# Reshaping a minibinder for a Variovorax GAF domain protein

The starting design is a helical minibinder of 90 residues with no reliable placement on its target, a GAF domain-containing protein from an unclassified Variovorax. Every structure and outcome here is a computer prediction, not a laboratory measurement.

Target sequence, possibly a single domain: MSAHPTPEFEATFAAISERLRQRIGHRLLTVSRVLPHEPSVERIYSSQPEAYPIHGRKPRDTTEWTALMERGECFVANHPDHFGPHFSDLPAIVGQGLGAVINIPILDGRRMLGTLNLLDKAGAYGGPVLDACLAVRDQAKEGFFQHEQWIAQRPA

Starting binder: SALEVLRTLIRRLKHVFETNPNFGEYFLEKIEELEEKAEEADEDDEEEIEEIRKELEKLLKMTIMAGDGENPEFKSIIKDYLEFLKEEEQ

All swaps are in the binder. Each variant is built from, and compared with, the best design so far.

## Phe27→Ser, Met62→Trp, Met65→Asn

Q: Phe27 in helix 2 and Met62 and Met65 in helix 3 have no dependable contacts. What happens with serine, tryptophan and asparagine, respectively?

A: The variant scores far above the start, and all three swaps carry forward. Ser27 hydrogen-bonds to target Asp108. Trp62 lies against target Arg111, Leu113, Phe145 and Glu148, while Asn65 meets target Pro36 and hydrogen-bonds to Arg111 and Glu148. A large ring flanked by polar anchors plausibly settles the binder, though no swap can take sole credit.

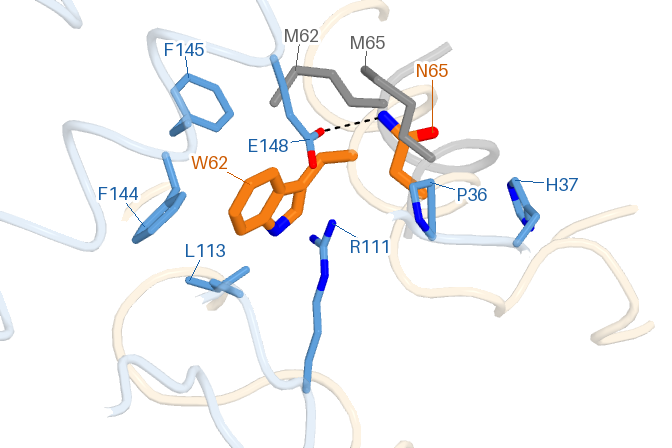
Met65→Asn and Met62→Trp near target Arg111, Phe145 and Glu148, with old side chains gray, new ones orange and target residues blue. These views use one predicted model apiece and draw its polar contacts as dashes; the discussion ignores those that don't recur across predictions.

## Pro21→Tyr, Phe23→Asn, Glu25→Lys

Q: Loop residue Pro21 pairs backbones with target Arg110, Phe23 grazes target Asp108 and Gly109, and Glu25 in helix 2 makes a backbone hydrogen bond to that aspartate. How do these swaps fare?

A: They score far below the best design so far, leaving no clear pose. Losing proline may loosen the loop, but the effects cannot be separated.

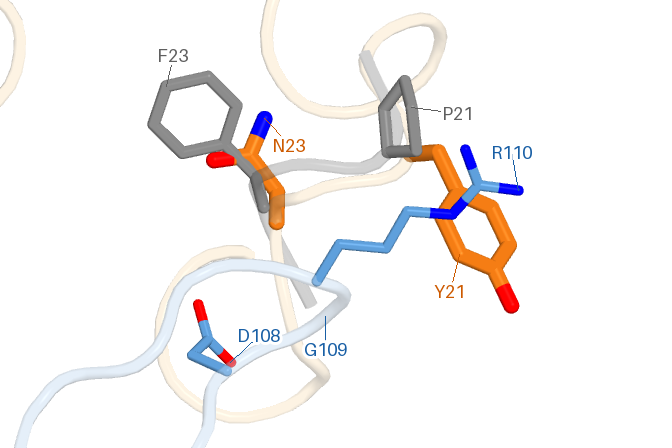
Pro21→Tyr and Phe23→Asn, overlaid on the earlier pose by target Asp108 and Arg110.

## Glu25→Arg, Lys58→Gln, Leu59→Phe

Q: Glu25 bonds to target Asp108, while Lys58 and Leu59 in helix 3 rest on target Gln149 and Phe145, respectively. What if all three change?

A: The result scores far below, and its placement is uncertain. Crowding around target Phe145 is one possible cause.

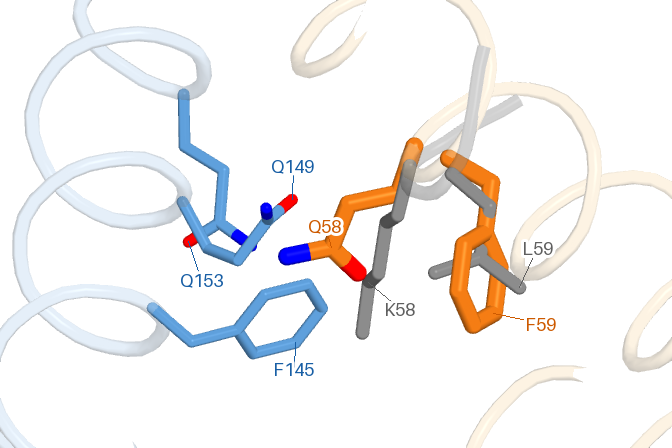
Lys58→Gln and Leu59→Phe, overlaid on the earlier pose by target Phe145 and Gln149.

## Trp62→Asp

Q: Trp62 covers target Arg111, Leu113, Phe145 and Glu148. What does aspartate do here?

A: It scores far below tryptophan, with no settled pose. A small, charged side chain probably cannot cover the greasy leucine and phenylalanine.

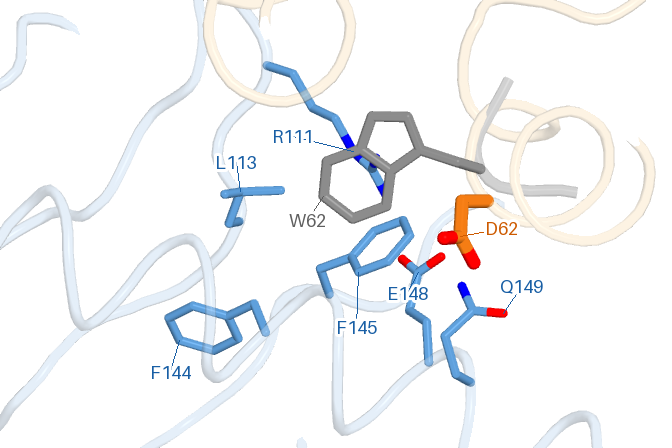
Trp62→Asp, overlaid on the earlier pose by target Leu113 and Phe145.

## Ala2→Ser, Pro21→Glu, Trp62→Asp

Q: Ala2 in helix 1 has no lasting contact, Pro21 meets target Arg110, and Trp62 covers the patch around target Phe145. What does this combination do?

A: It scores far below and lacks a reliable interface. Trp62→Asp does that alone, so it could explain the result.

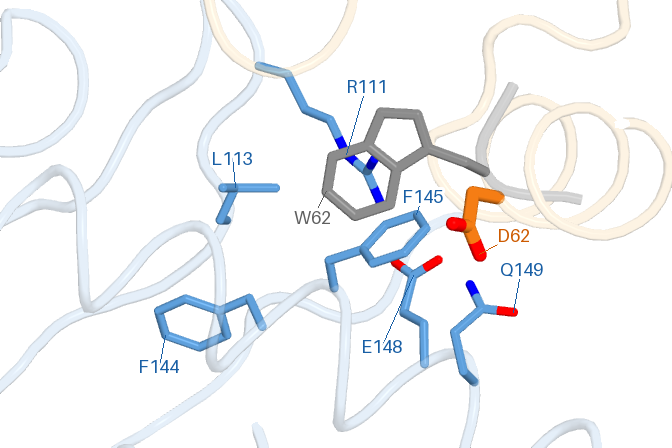
Trp62→Asp, overlaid on the earlier pose by target Arg111, Phe145 and Glu148.

## Asn22→Gln

Q: Loop residue Asn22 brushes target Asp108, Arg110 and Arg111. Does a longer amide matter?

A: The two score about level, so Asn22 stays. Glutamine makes the same glancing contacts, suggesting that neither amide contributes much.

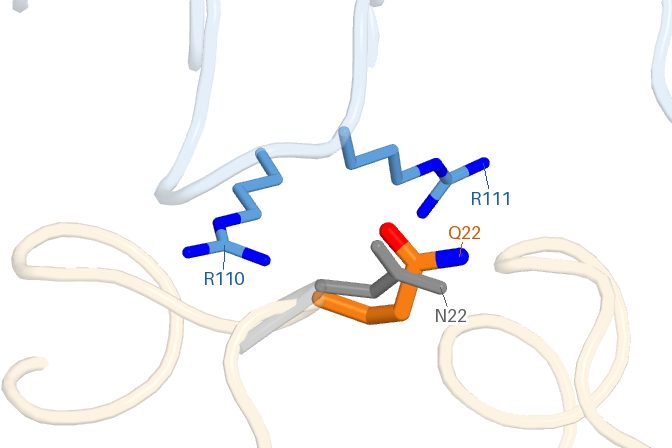
Asn22→Gln beside target Arg110 and Arg111.

## Ser27→Lys

Q: Ser27 hydrogen-bonds to target Asp108 through both backbone and side chain. How does a positive lysine compare?

A: Lysine scores far below serine, and the pose becomes uncertain. The aspartate apparently suits a short hydroxyl at close range better than a long side chain of opposite charge.

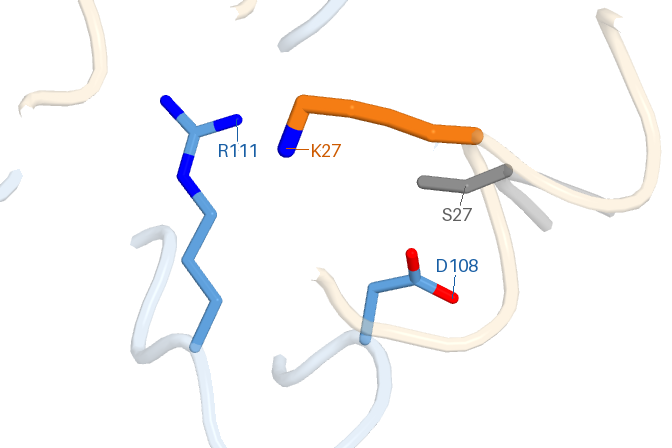
Ser27→Lys, overlaid on the earlier pose by target Asp108 and Arg111.

## Pro21→Arg, Glu25→Ser, Lys30→Arg

Q: Pro21 touches target Arg110, Glu25 bonds to target Asp108, and Lys30 in helix 2 leans on target Phe145. What follows from swapping them?

A: This variant scores below the best design so far. The backbone bonds survive and Arg30 forms a salt bridge with target Glu142, but Arg21 sits close to the positive target Arg110. That repulsion may outweigh the bridge.

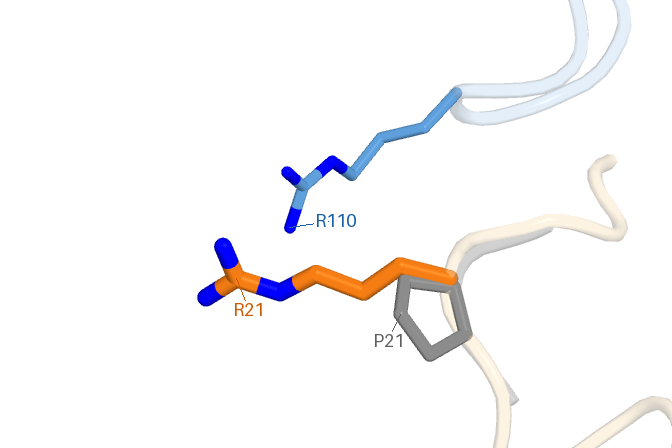
Pro21→Arg beside target Arg110.

## Glu25→Leu, Ile64→Lys, Asn65→Gln

Q: Glu25 bonds to target Asp108, Ile64 in helix 3 skims target His37, and Asn65 links target Arg111 and Glu148. How do their replacements fare?

A: Together they score far below, without a clear placement. Glutamine may overshoot asparagine's partners, though either other swap could contribute.

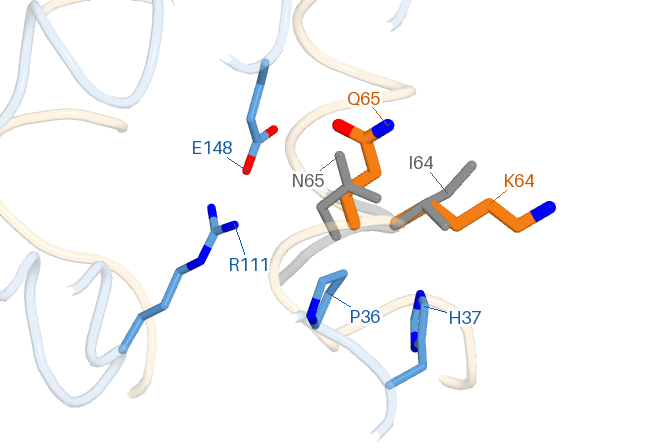
Asn65→Gln and Ile64→Lys, overlaid on the earlier pose by target His37, Arg111 and Glu148.

## Leu59→Phe

Q: Leu59 rests against target Phe145. What if it alone becomes aromatic?

A: Phenylalanine scores far below leucine, and no dependable pose emerges. Both are hydrophobic, so the ring's size or shape is the likely problem.

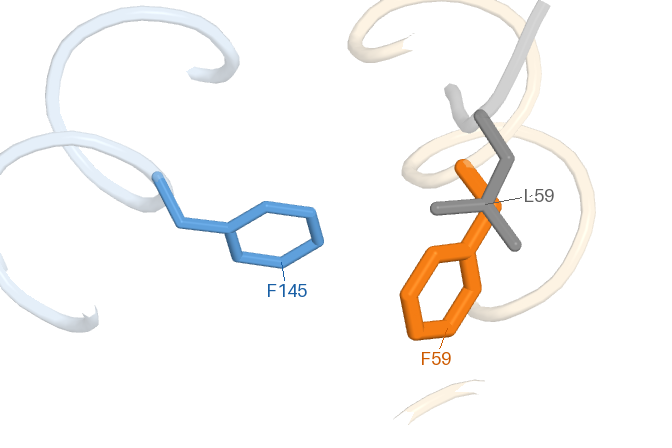
Leu59→Phe beside target Phe145.

## Glu25→Arg, Lys61→Glu, Asn65→His

Q: Glu25 bonds to target Asp108, Lys61 in helix 3 just reaches target Ala152, and Asn65 bonds to target Arg111 and Glu148. What do these swaps bring?

A: The design scores far below, with its interface unresolved. Disturbing Asn65's hydrogen bonds may matter, as may either charge reversal.

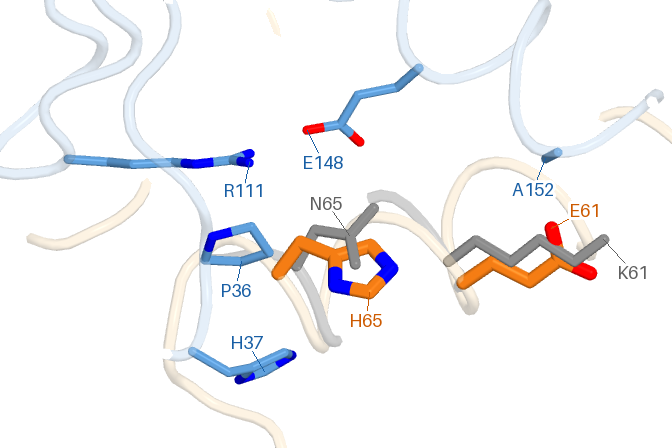
Asn65→His and Lys61→Glu, overlaid on the earlier pose by target Glu148 and Ala152.

## Glu25→Asp

Q: Glu25 makes a backbone hydrogen bond to target Asp108. Does a shorter acid change anything?

A: Aspartate scores about the same, and Glu25 is retained. The bond persists, presumably because it does not depend on side-chain length.

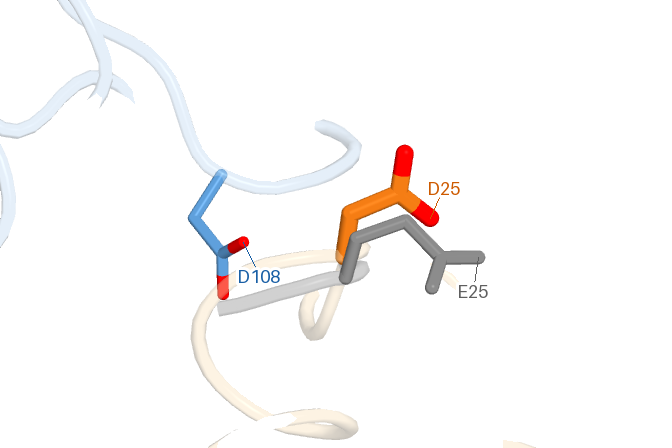
Glu25→Asp beside target Asp108.

## Pro21→Tyr, Phe23→Lys, Lys30→Leu

Q: Pro21 lies against target Arg110, Phe23 brushes target Asp108 and Gly109, and Lys30 contacts target Phe145. Where does this trio of swaps land?

A: It scores far below the best design so far and finds no definite pose. A reshaped loop is possible, but the contacts single out no cause.

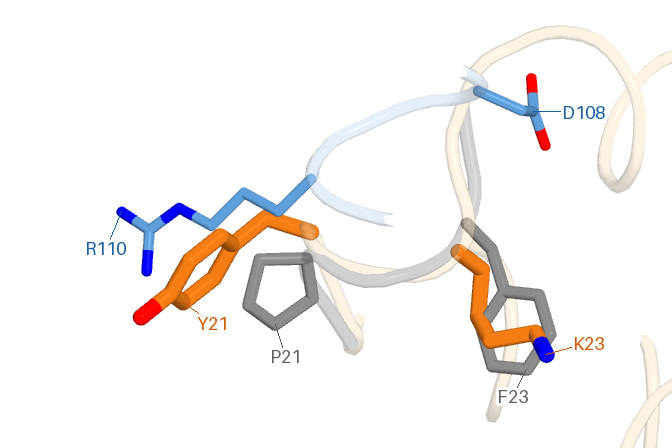
Pro21→Tyr and Phe23→Lys, overlaid on the earlier pose by target Asp108 and Arg110.

## Tyr26→Arg, Lys30→Glu, Asn65→Asp

Q: Tyr26 in helix 2 nestles among target Asp108, Lys141, Glu142 and Phe145, hydrogen-bonding to both acids. Lys30 touches target Phe145, and Asn65 bonds to target Arg111 and Glu148. What if each changes charge?

A: The variant scores far below, with no trustworthy placement. Likely factors are the lost ring and new negative charges near the target's glutamates.

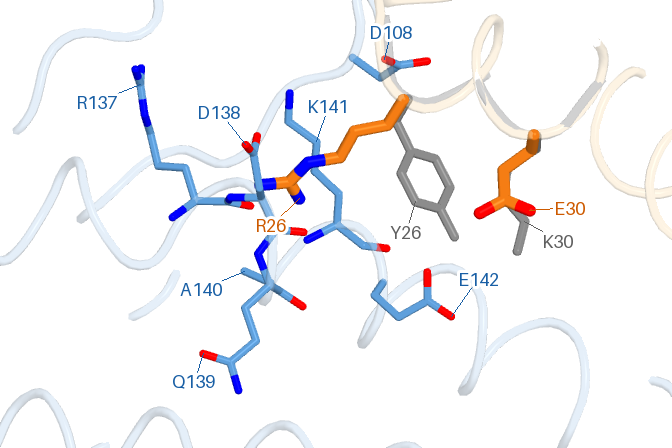
Tyr26→Arg and Lys30→Glu, overlaid on the earlier pose by target Asp108, Lys141 and Glu142.

## Lys61→Ile

Q: Lys61 makes only faint contact with target Ala152. How does a branched hydrophobic residue compare?

A: Isoleucine scores above lysine and carries forward. Ile61 sits against target Ala152, while Lys58 gains contact with target Phe145 and Trp62 loses its packing against target Arg111. A nonpolar side chain probably makes a better neighbor for alanine's methyl group.

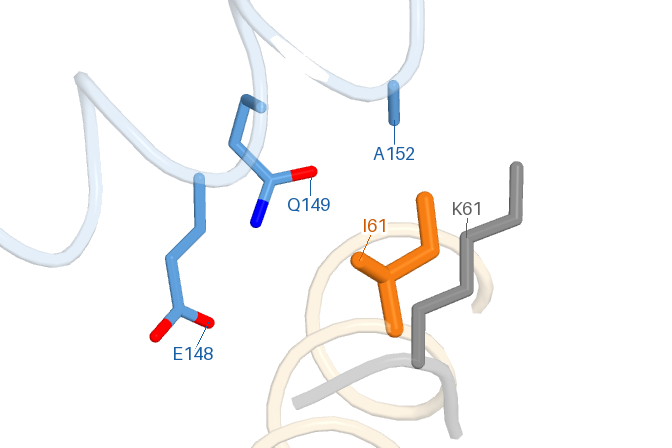
Lys61→Ile beside target Glu148, Gln149 and Ala152.

## Glu25→Asn, Ser27→Asn, Lys58→Gly

Q: Glu25 and Ser27 bond to target Asp108, and Lys58 now lies along target Phe145 and Gln149. What do two asparagines and a glycine do?

A: They score far below the Ile61 design, leaving the pose in doubt. Glycine may cost packing and helix stability, and Asn27 may fit the aspartate poorly.

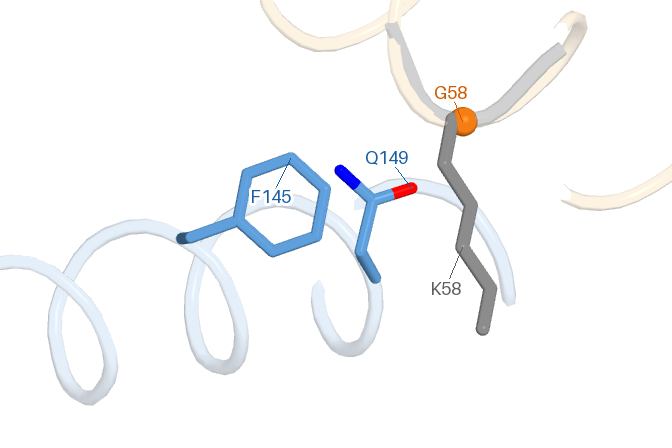
Lys58→Gly, overlaid on the earlier pose by target Phe145 and Gln149.

## Asn65→His

Q: Asn65 touches target Pro36 and hydrogen-bonds to target Arg111 and Glu148. What does histidine do on its own?

A: It scores below asparagine. His65 still bonds to target Glu148 but loses the other partners, suggesting that the compact amide fits this junction better.

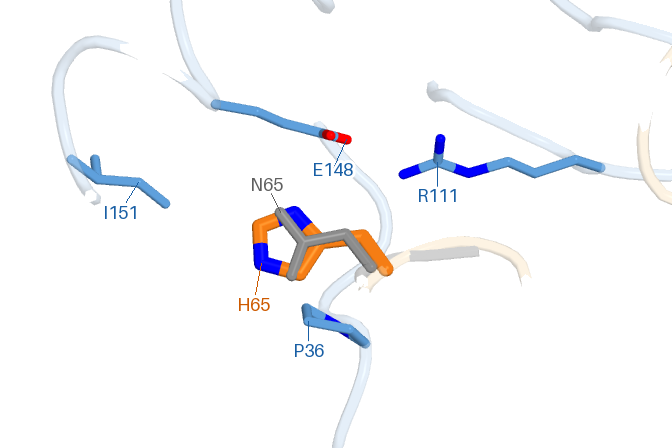
Asn65→His beside target Pro36, Arg111 and Glu148.

## Lys30→Glu

Q: In the best design so far, Lys30 forms a salt bridge with target Glu142 and rests on target Phe145. What if its charge is reversed?

A: The reversal scores far below, and the binder has no reliable position. Attraction to the target's glutamate probably turns into repulsion.

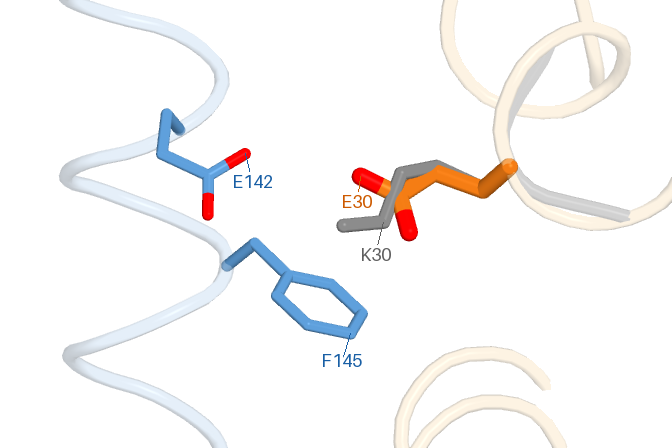
Lys30→Glu, overlaid on the earlier pose by target Glu142 and Phe145.

## What this target wants

The best design overall carries Phe27→Ser, Lys61→Ile, Met62→Trp and Met65→Asn. It scores far above the start and has a confidently predicted interface.

Final binder: SALEVLRTLIRRLKHVFETNPNFGEYSLEKIEELEEKAEEADEDDEEEIEEIRKELEKLLIWTINAGDGENPEFKSIIKDYLEFLKEEEQ

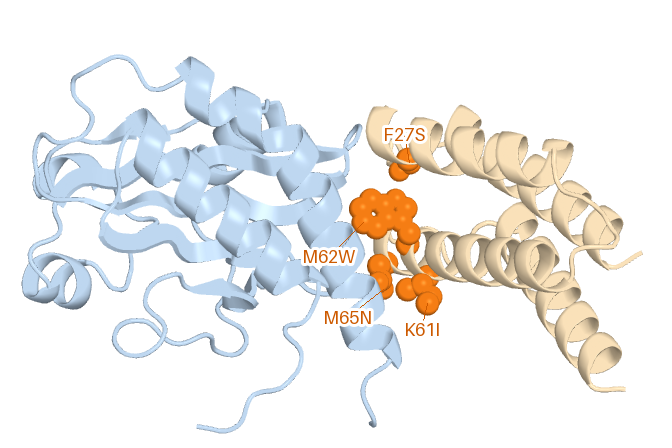
The final complex, with the target pale blue, the binder pale orange and side chains that differ from the start as orange spheres.

The predictions favor a binder that surrounds target Phe145, using Tyr26 and Lys30 from helix 2 and Lys58, Leu59 and Trp62 from helix 3. They prefer a large aromatic to an acid at 62, leucine to phenylalanine at 59, and a hydrophobic residue at 61, facing target Ala152.

Around that core, they favor closely fitted polar contacts. The binder's backbone from Gly24 to Ser27 holds target Asp108, helped by a small hydroxyl at 27. Tyr26 and a positive residue at 30 engage target Glu142, and a short amide at 65 links target Arg111 and Glu148. At the edge, Pro21 meets target Arg110 and Ala66 meets target Arg111.

Conservative swaps at binder positions 22 and 25 make little predicted difference. The changes to avoid are acids at 30 or 62, lysine at 27, phenylalanine at 59, histidine at 65 and, less certainly, a positive charge at 21.